Q: The target is a DUF4123 domain-containing protein from Prevotella, or possibly one domain of it: MVMDILENQALLNGKDIWKEYHAFLREEKEGEQKNLEALLTPAKMKAHVAVAFREEDGEKYSDRLSPRSEARDIKLHFAIIADSKAQFLQRYRRFVQALKTGNDGWLVWNFPPLALEIRTFVTEFTPFDALTNLWVEEAHCGAFHAVFREPKPTF

The starting design is a 64-residue minibinder: MSREERIDLIVKILLEILGFDDPQDKFYDPQTFEEGKRKFRKFSDDFLDDMLQTSTEVLEDIEQ

Computed backbone of the complex, before any changes:
């Protein structure tokens, strides 16, 4: 029943990270929503080009504006659970390898509960944050984070 | 084996398991080894011995 709740929450290149790695999105503190905030914060817009003439008030813009978004950096917090330290290390290794390899480096995330799909690549992660968290919980659980860049945000 | 030598070995094995031990890797960071040692210094000797055994066994399984 608990495993059913974690299914279909996050897909990486079409694969459910719960089924593949027993990984899921987890907040560092109860009540935080940093994962949701990171995923749902819209990309910043690039400035529109303007011209200012000395003889005229204000600025002029083109009759047709072409809005463009900047790339986004998205920090996600994960956890992996296992039945033993050895199983945890194997699952974590496989997940890290998947993040580093991707599909020719690309990581397409799908979050069905949010109806959201993003195309990213990984830019940062720190392996020892996860390993230090592993040894403070009886469930052989580790929490960690990684940063992903979305060069062409959808919103 | 001294306590520091055990920590050193544990962190080296863990980096090898996870693929962060190659200086040619895009994600290689020489400070990761030092950070790992700093974090493992907080654990008991019993924990370090268990971790050394566990990490060694995992690496051997991977290499087979």
């Amino acid at each position: 029943m608990v495993m059913d709740i974690l299914e279909n929450q996050a897909l990486l290149n079409g694969k459910d990270i719960w089924k593949e790695y027993h990984a899921f999105l987890r907040e560092e503190k109860e009540g935080e929503q940093k994962n949701l905030e990171a995923l749902l914060t819209p990309a910043k817009m690039k400035a529109h080009v303007a011209v200012a003439f000395r003889e005229e008030d204000g600025e002029k813009y083109s009759d047709r504006l072409s809005p463009r978004s900047e790339a986004r950096d998205i920090k996600l917090h994960f956890a992996i659970i296992a039945d033993s330290k050895a199983q945890f290390l194997q699952r974590y290794r496989r997940f890290v390898q998947a993040l580093k390899t991707g599909n020719d480096g690309w990581l397409v995330w799908n979050f069905p509960p949010l109806a959201l799909e993003i195309r990213t690549f990984v830019t940062e992660f720190t392996p020892f944050d996860a390993l230090t968290n592993l040894w403070v919980e009886e469930a052989h659980c580790g929490a960690f984070h990684a940063v992903f860049r979305e060069p062409k945000p959808t919103f | 084996m001294s306590r520091e030598e055990r920590i050193d070995l544990i962190v080296k094995i863990l980096l090898e398991i996870l693929g962060f031990d190659d200086p040619q890797d895009k994600f290689y960071d020489p400070q990761t080894f030092e950070e790992g040692k700093r974090k493992f210094r907080k654990f008991s000797d019993d924990f370090l011995d268990d971790m050394l055994q566990t990490s060694t066994e995992v690496l051997e399984d991977i290499e087979q």

Where do they meet?

A: The site spans the target's helical stretches K85–K100 and F128–V136, along with strand residues V122 and F125 and loop residue P127. It mixes exposed hydrophobic side chains with charged ones. The binder covers it with three helices and their connecting loops. Every structure and outcome here is computed, inferred from a model's assessment of the interface rather than measured. Residues numbered up to 64 below are the binder's; higher numbers are the target's.

Q: What does I17M/V58M do to the starting design?

A: Predicted binding is far weaker. Originally, I17 in helix 1 lies against target R93 and hydrogen-bonds to it through the backbone, while V58 in helix 3 meets A86 and L89. Flexible methionines may fit less well than these branched residues, but the model cannot place the mutant reliably, so its contacts are unknown.

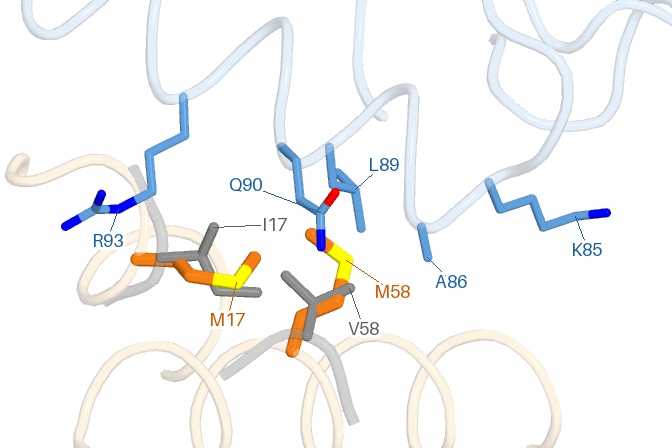
V58M and I17M near target A86, L89 and R93, with old side chains gray, new ones orange and target residues blue. In every panel, a dashed line is a polar contact in that particular model; a bond that most other predictions lack is treated as absent in the text.

Q: And L18K, in helix 1?

A: It comes out far behind in the prediction, with no dependable binding arrangement. L18 nestles against target Y92, R93 and L131. Lysine would bring a positive charge into that largely nonpolar spot, beside an arginine, which probably costs a good deal.

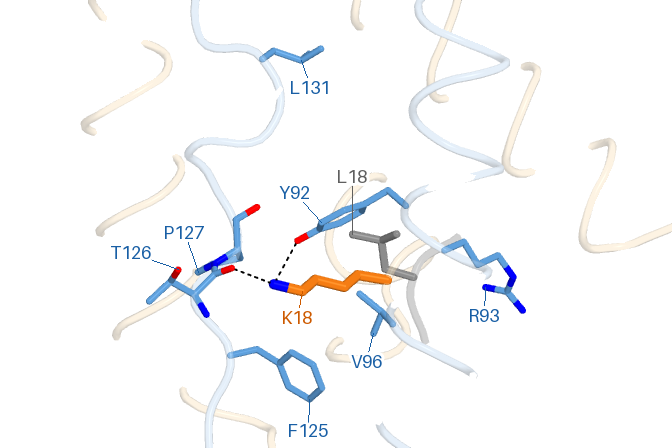
L18K among target Y92, R93 and L131.

Q: How does F47E/D61E fare, with both swaps in helix 3?

A: This mutant is predicted to bind better and becomes the running best. F47 lay against target K85 and W135, whereas E47 only grazes W135. D61 hardly reached Q90, but the longer E61 hydrogen-bonds to it. Binder D50 also gains a hydrogen bond to W135. These polar links may outweigh the lost ring, though neither swap can be credited separately.

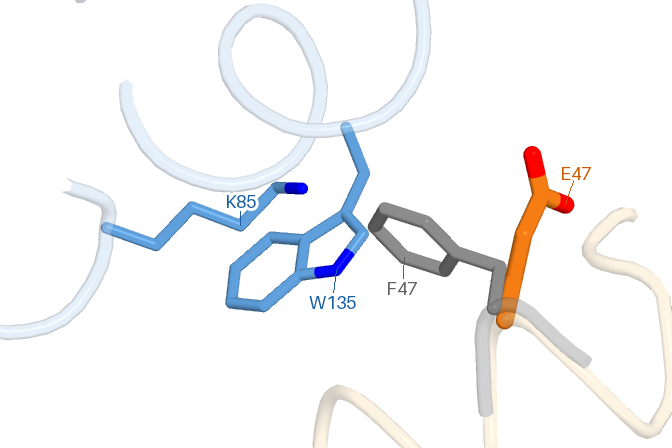
F47E beside target K85 and W135.

Q: What happens on adding V11A?

A: The calculation favors it, so it joins F47E/D61E in the running best. V11, in helix 1, rested against target F128, and alanine only brushes that ring. Less contact does not explain a gain, though a smaller side chain may ease crowding, and alanine generally suits a helix better than valine.

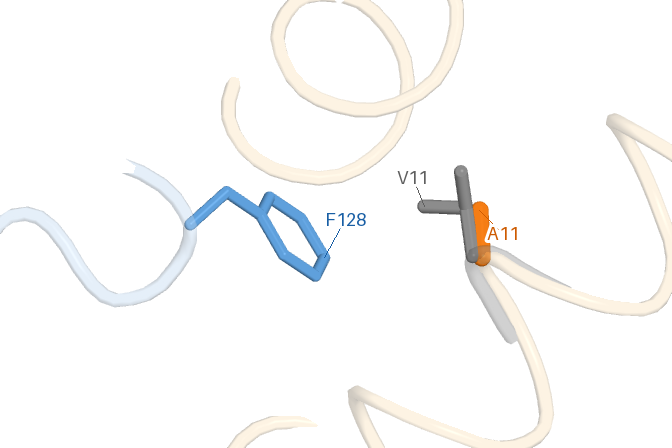
V11A next to target F128.

Q: How about L18I?

A: By the model, it is less likely to bind. Here L18 touches target Y92 and R93; isoleucine keeps Y92 but trades R93 for P127, and binder E47 slips off W135. The two side chains are equally large and greasy, so the difference presumably lies in where they branch.

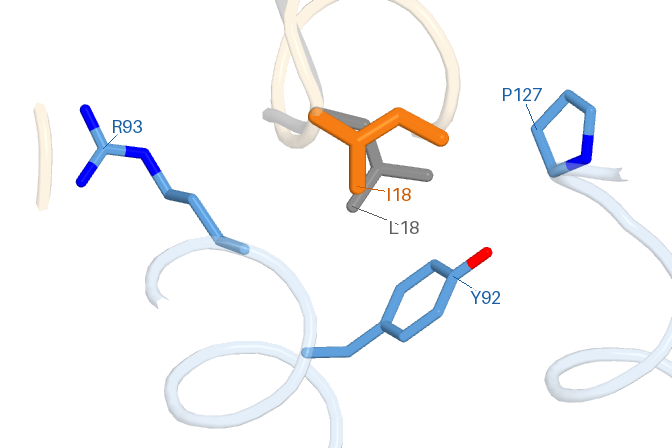
L18I with target Y92, R93 and P127.

Q: What about F20M/F27R, in the loop after helix 1?

A: The pair is strongly disfavored by the calculation. F20 contacts target V96, K100, F125 and P127, and methionine retains only F125 and P127. R27 keeps the old ring's contacts with K100, V122 and T123, and adds a hydrogen bond to the K100 backbone, but loses F125. Broad aromatic faces seem to cover this patch better than flexible chains.

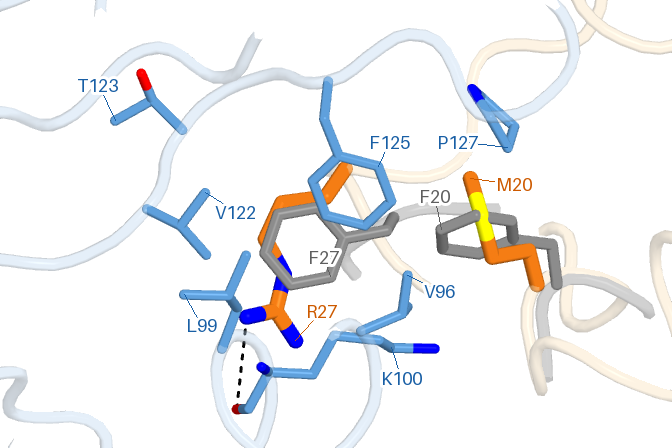
F27R and F20M near target V96, K100, V122, F125 and P127.

Q: What comes of F43I/M51E?

A: It is predicted to bind much worse, and the model finds no trustworthy placement. F43, in the loop before helix 3, touches target W135 and V136, while M51 in that helix also leans on W135. Shrinking one and charging the other plausibly strips hydrophobic cover from the tryptophan.

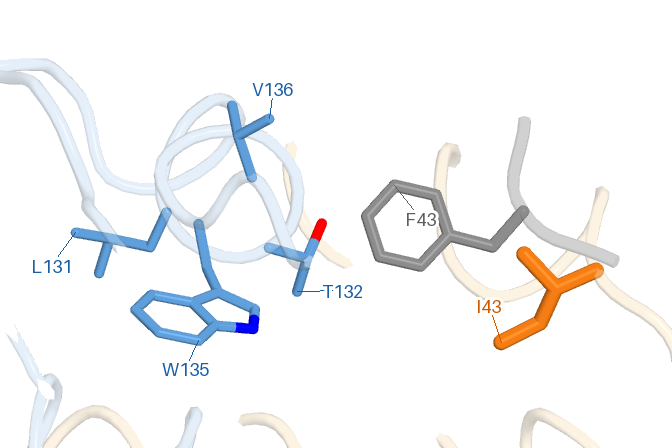
F43I beside target W135 and V136.

Q: And T54S, in helix 3?

A: Predicted binding is much weaker. T54 fits against target K85, A86 and W135, but serine only skims K85 and L89. Binder F43 also loses V136, and E47 loses W135. Serine keeps the hydroxyl and lacks the methyl group, so that methyl probably helps seat the helix.

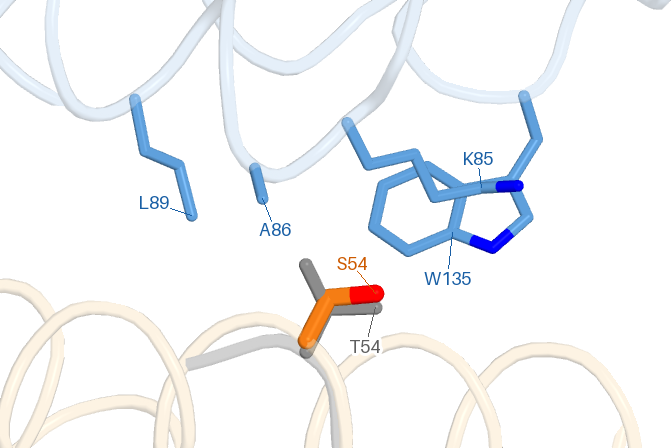
T54S among target K85, A86, L89 and W135.

Q: Where does F43V/D50E land?

A: Behind the running best in the prediction. Valine gives up the ring's contact with target W135 and scarcely reaches V136. In helix 3, E50 preserves the aspartate's salt bridge to K85 but loses its hydrogen bond and packing with W135. Both swaps withdraw from the tryptophan, and either could be responsible.

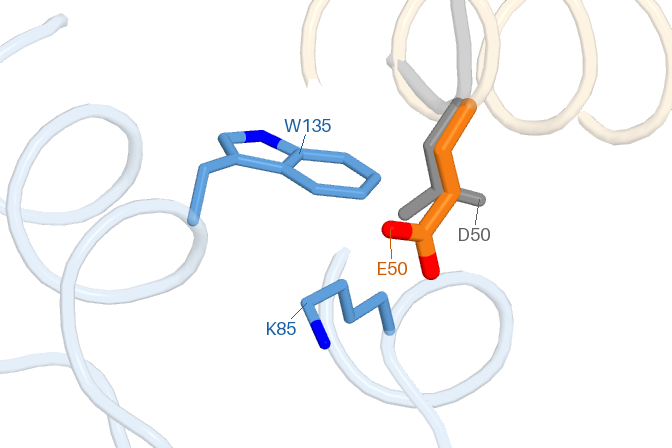
D50E with target K85 and W135.

Q: What is the effect of T32E/T54I?

A: The calculation disfavors it. In helix 2, E32 touches target P127 and F128 just as threonine did. I54 holds K85 and A86 but loses W135, and the D50–K85 salt bridge breaks. Binder A11 and F40 gain contact with F128 and T132, respectively, without making up the loss. Isoleucine may be too bulky here, although E32 could contribute.

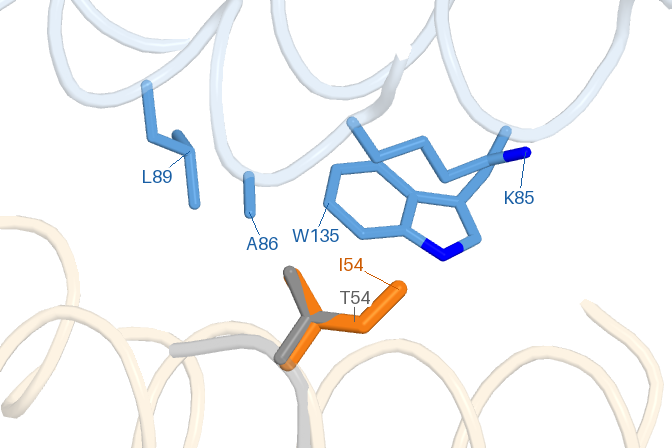
T54I near target K85, A86 and W135.

Q: How does the model treat F40Y/I62E?

A: As far less likely to bind, with no reliable structure for the complex. F40 in helix 2 normally meets target F128, and I62 in helix 3 lies along R93. Glutamate might seem a natural partner for arginine, but both swaps put polar groups into packing positions. Their separate effects are unknown.

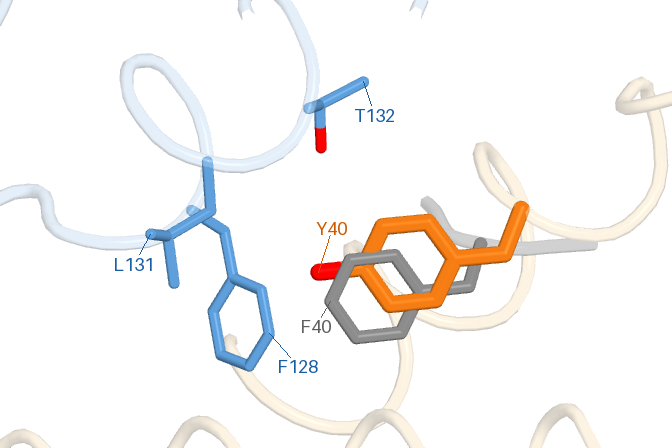
F40Y with target F128, L131 and T132.

Q: What about M51W/S55I, in helix 3?

A: This mutant falls far behind in the prediction. W51 meets target K85 and T132 in place of W135, and I55 makes no lasting contact where serine grazed L89. Binder L18 gains L131, but F20 loses P127, F40 loses F128, and K39 exchanges its D129 salt bridge for a backbone hydrogen bond. The added bulk appears to shift the whole interface.

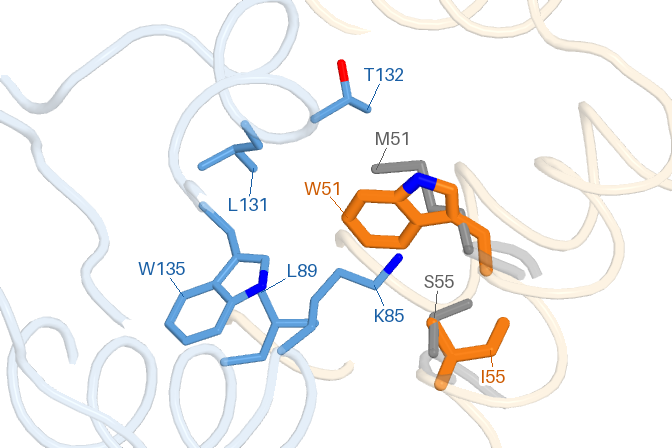
M51W and S55I near target K85, L89, T132 and W135.

Q: And K39R/E47F, which restores the original residue at 47?

A: It is predicted to bind far worse. K39 in helix 2 forms a salt bridge with target D129; arginine, despite having the same charge, loses it and only brushes F128. F47 touches W135 as glutamate did, but binder F43 and T54 both lose that tryptophan. The broken bridge and the returning ring could each matter.

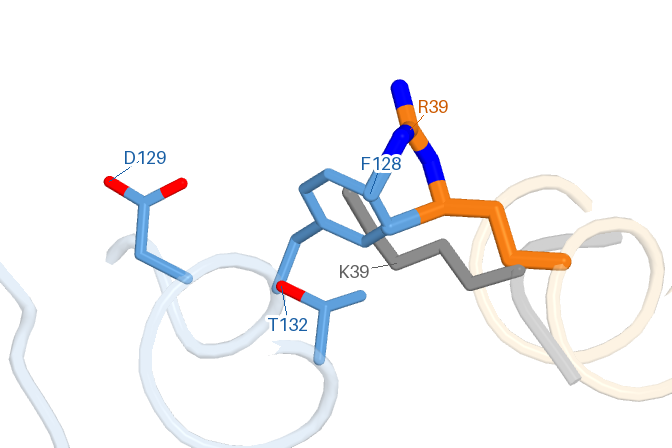
K39R beside target F128 and D129.

Q: What does F27Q do by itself?

A: Predicted binding is far weaker. The loop's phenylalanine spans target K100, V122, T123 and F125, while glutamine keeps only F125. As a lone swap, this points to the ring as an anchor that a flexible polar side chain cannot replace.

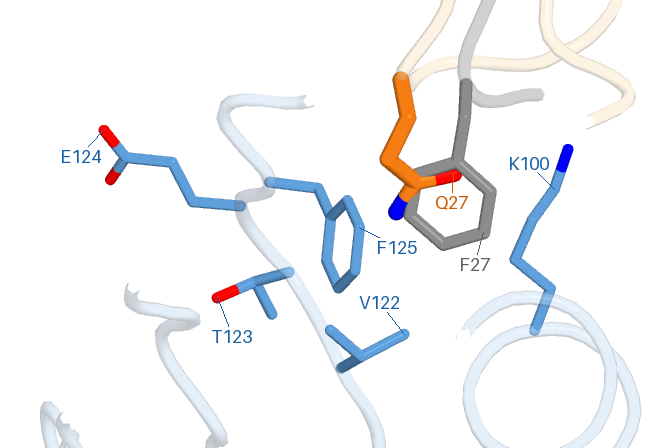
F27Q with target K100, V122, T123 and F125.

Q: How about M51L?

A: The prediction is about level, so the running best stays. Leucine rests on target W135 as methionine did, suggesting that either medium-sized hydrophobic residue serves. Binder E47 loses W135 here too, so that contact alone probably does not explain the earlier setbacks.

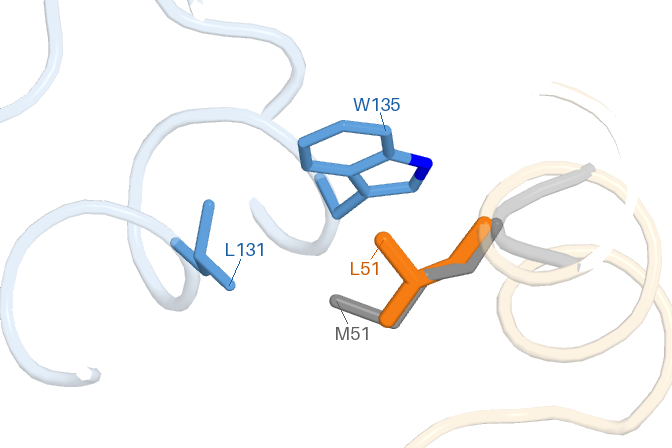
M51L near target L131 and W135.

Q: And L14I/M51L together?

A: They come out ahead in the prediction, and both enter the running best. In helix 1, I14 touches the same target residues as leucine: L89, F128 and L131. L51 stays on W135, E47 moves from W135 to V136, and F43 loses W135. Since M51L alone is neutral, the gain seems to come from L14I, alone or in combination, though the contacts do not show why.

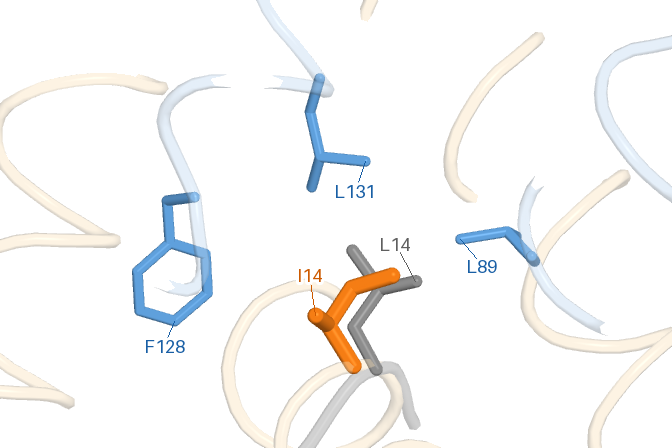
L14I among target L89, F128 and L131.

Q: What follows from L18M/E47A?

A: By the model, it is less likely to bind. M18 keeps target Y92, R93 and a backbone hydrogen bond to Q97, but loses P127, which leucine now reaches. A47 gives up V136 and only grazes W135, while binder F43 regains the tryptophan. Either thinned contact could account for the drop.

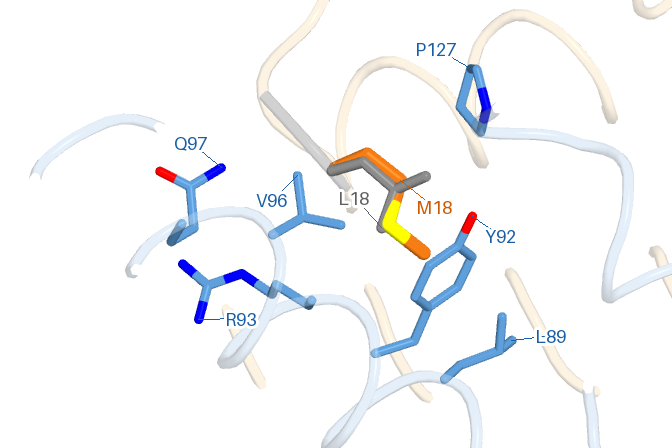
L18M with target Y92, R93, Q97 and P127.

Q: What about I17W/F27Y?

A: The calculation heavily disfavors it and leaves its placement uncertain. I17 lies against target R93, and F27 against K100, V122 and F125. Tryptophan adds considerable bulk, and tyrosine adds a hydroxyl that may lack room or a partner, but either explanation is conjecture.

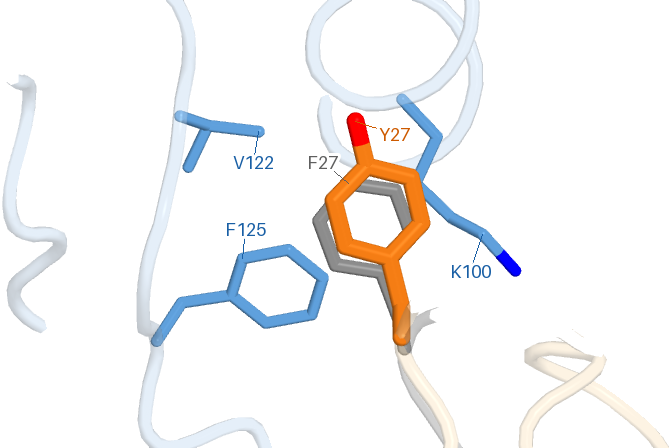
F27Y near target K100, V122 and F125.

Q: And V58L?

A: It is predicted to bind worse. Valine sits against target A86 and L89, whereas leucine shifts to L89 and Q90. Binder F43 and T54 gain contacts, but I14 loses L89, F27 loses F125, and L18 loses its hydrogen bond to Q97. The longer side chain may nudge the binder out of position.

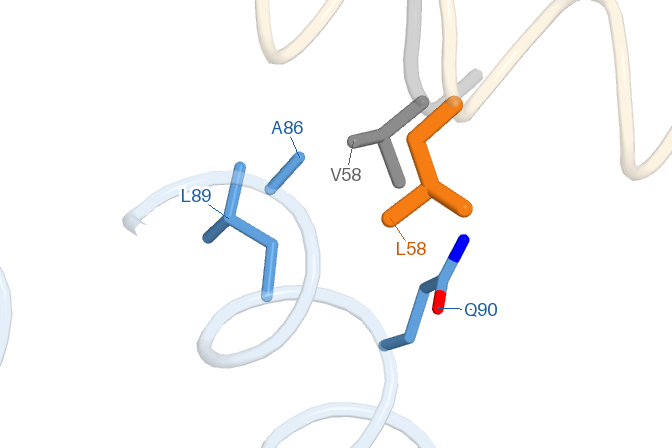
V58L beside target A86, L89 and Q90.

Q: Which design is best overall?

A: The one carrying V11A/L14I/F47E/M51L/D61E. Its modelled interface is confident, and it is predicted to bind far better than the start: MSREERIDLIAKIILEILGFDDPQDKFYDPQTFEEGKRKFRKFSDDELDDLLQTSTEVLEEIEQ

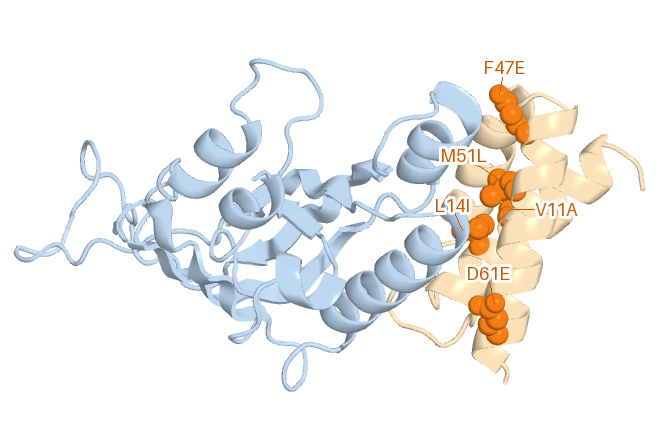
The final complex, with the target pale blue, the binder pale orange and side chains that differ from the start as orange spheres.

Q: What does this target want from a binder?

A: The predictions favor closely fitted hydrophobic side chains bordered by polar links. In helix 1, that means small alanine at 11, isoleucine at 14 against target L89, F128 and L131, and leucine at 18 against Y92 and R93. Phenylalanine is preferred at 27, over K100, V122 and F125. Paired swaps give less direct support for keeping I17, F20, F40, F43 and I62.

Helix 3 does best with leucine or methionine at 51 on target W135, threonine at 54 and compact valine at 58. The favored polar arrangement has K39 paired with D129, D50 linking K85 and W135, and glutamates at 47 and 61, the latter reaching Q90.

The predictions argue against charge at 18, flexible polar residues at 27, shrinking 54, and extra bulk along helix 3. Even conservative swaps can weaken predicted binding here, so shape deserves as much attention as chemical class.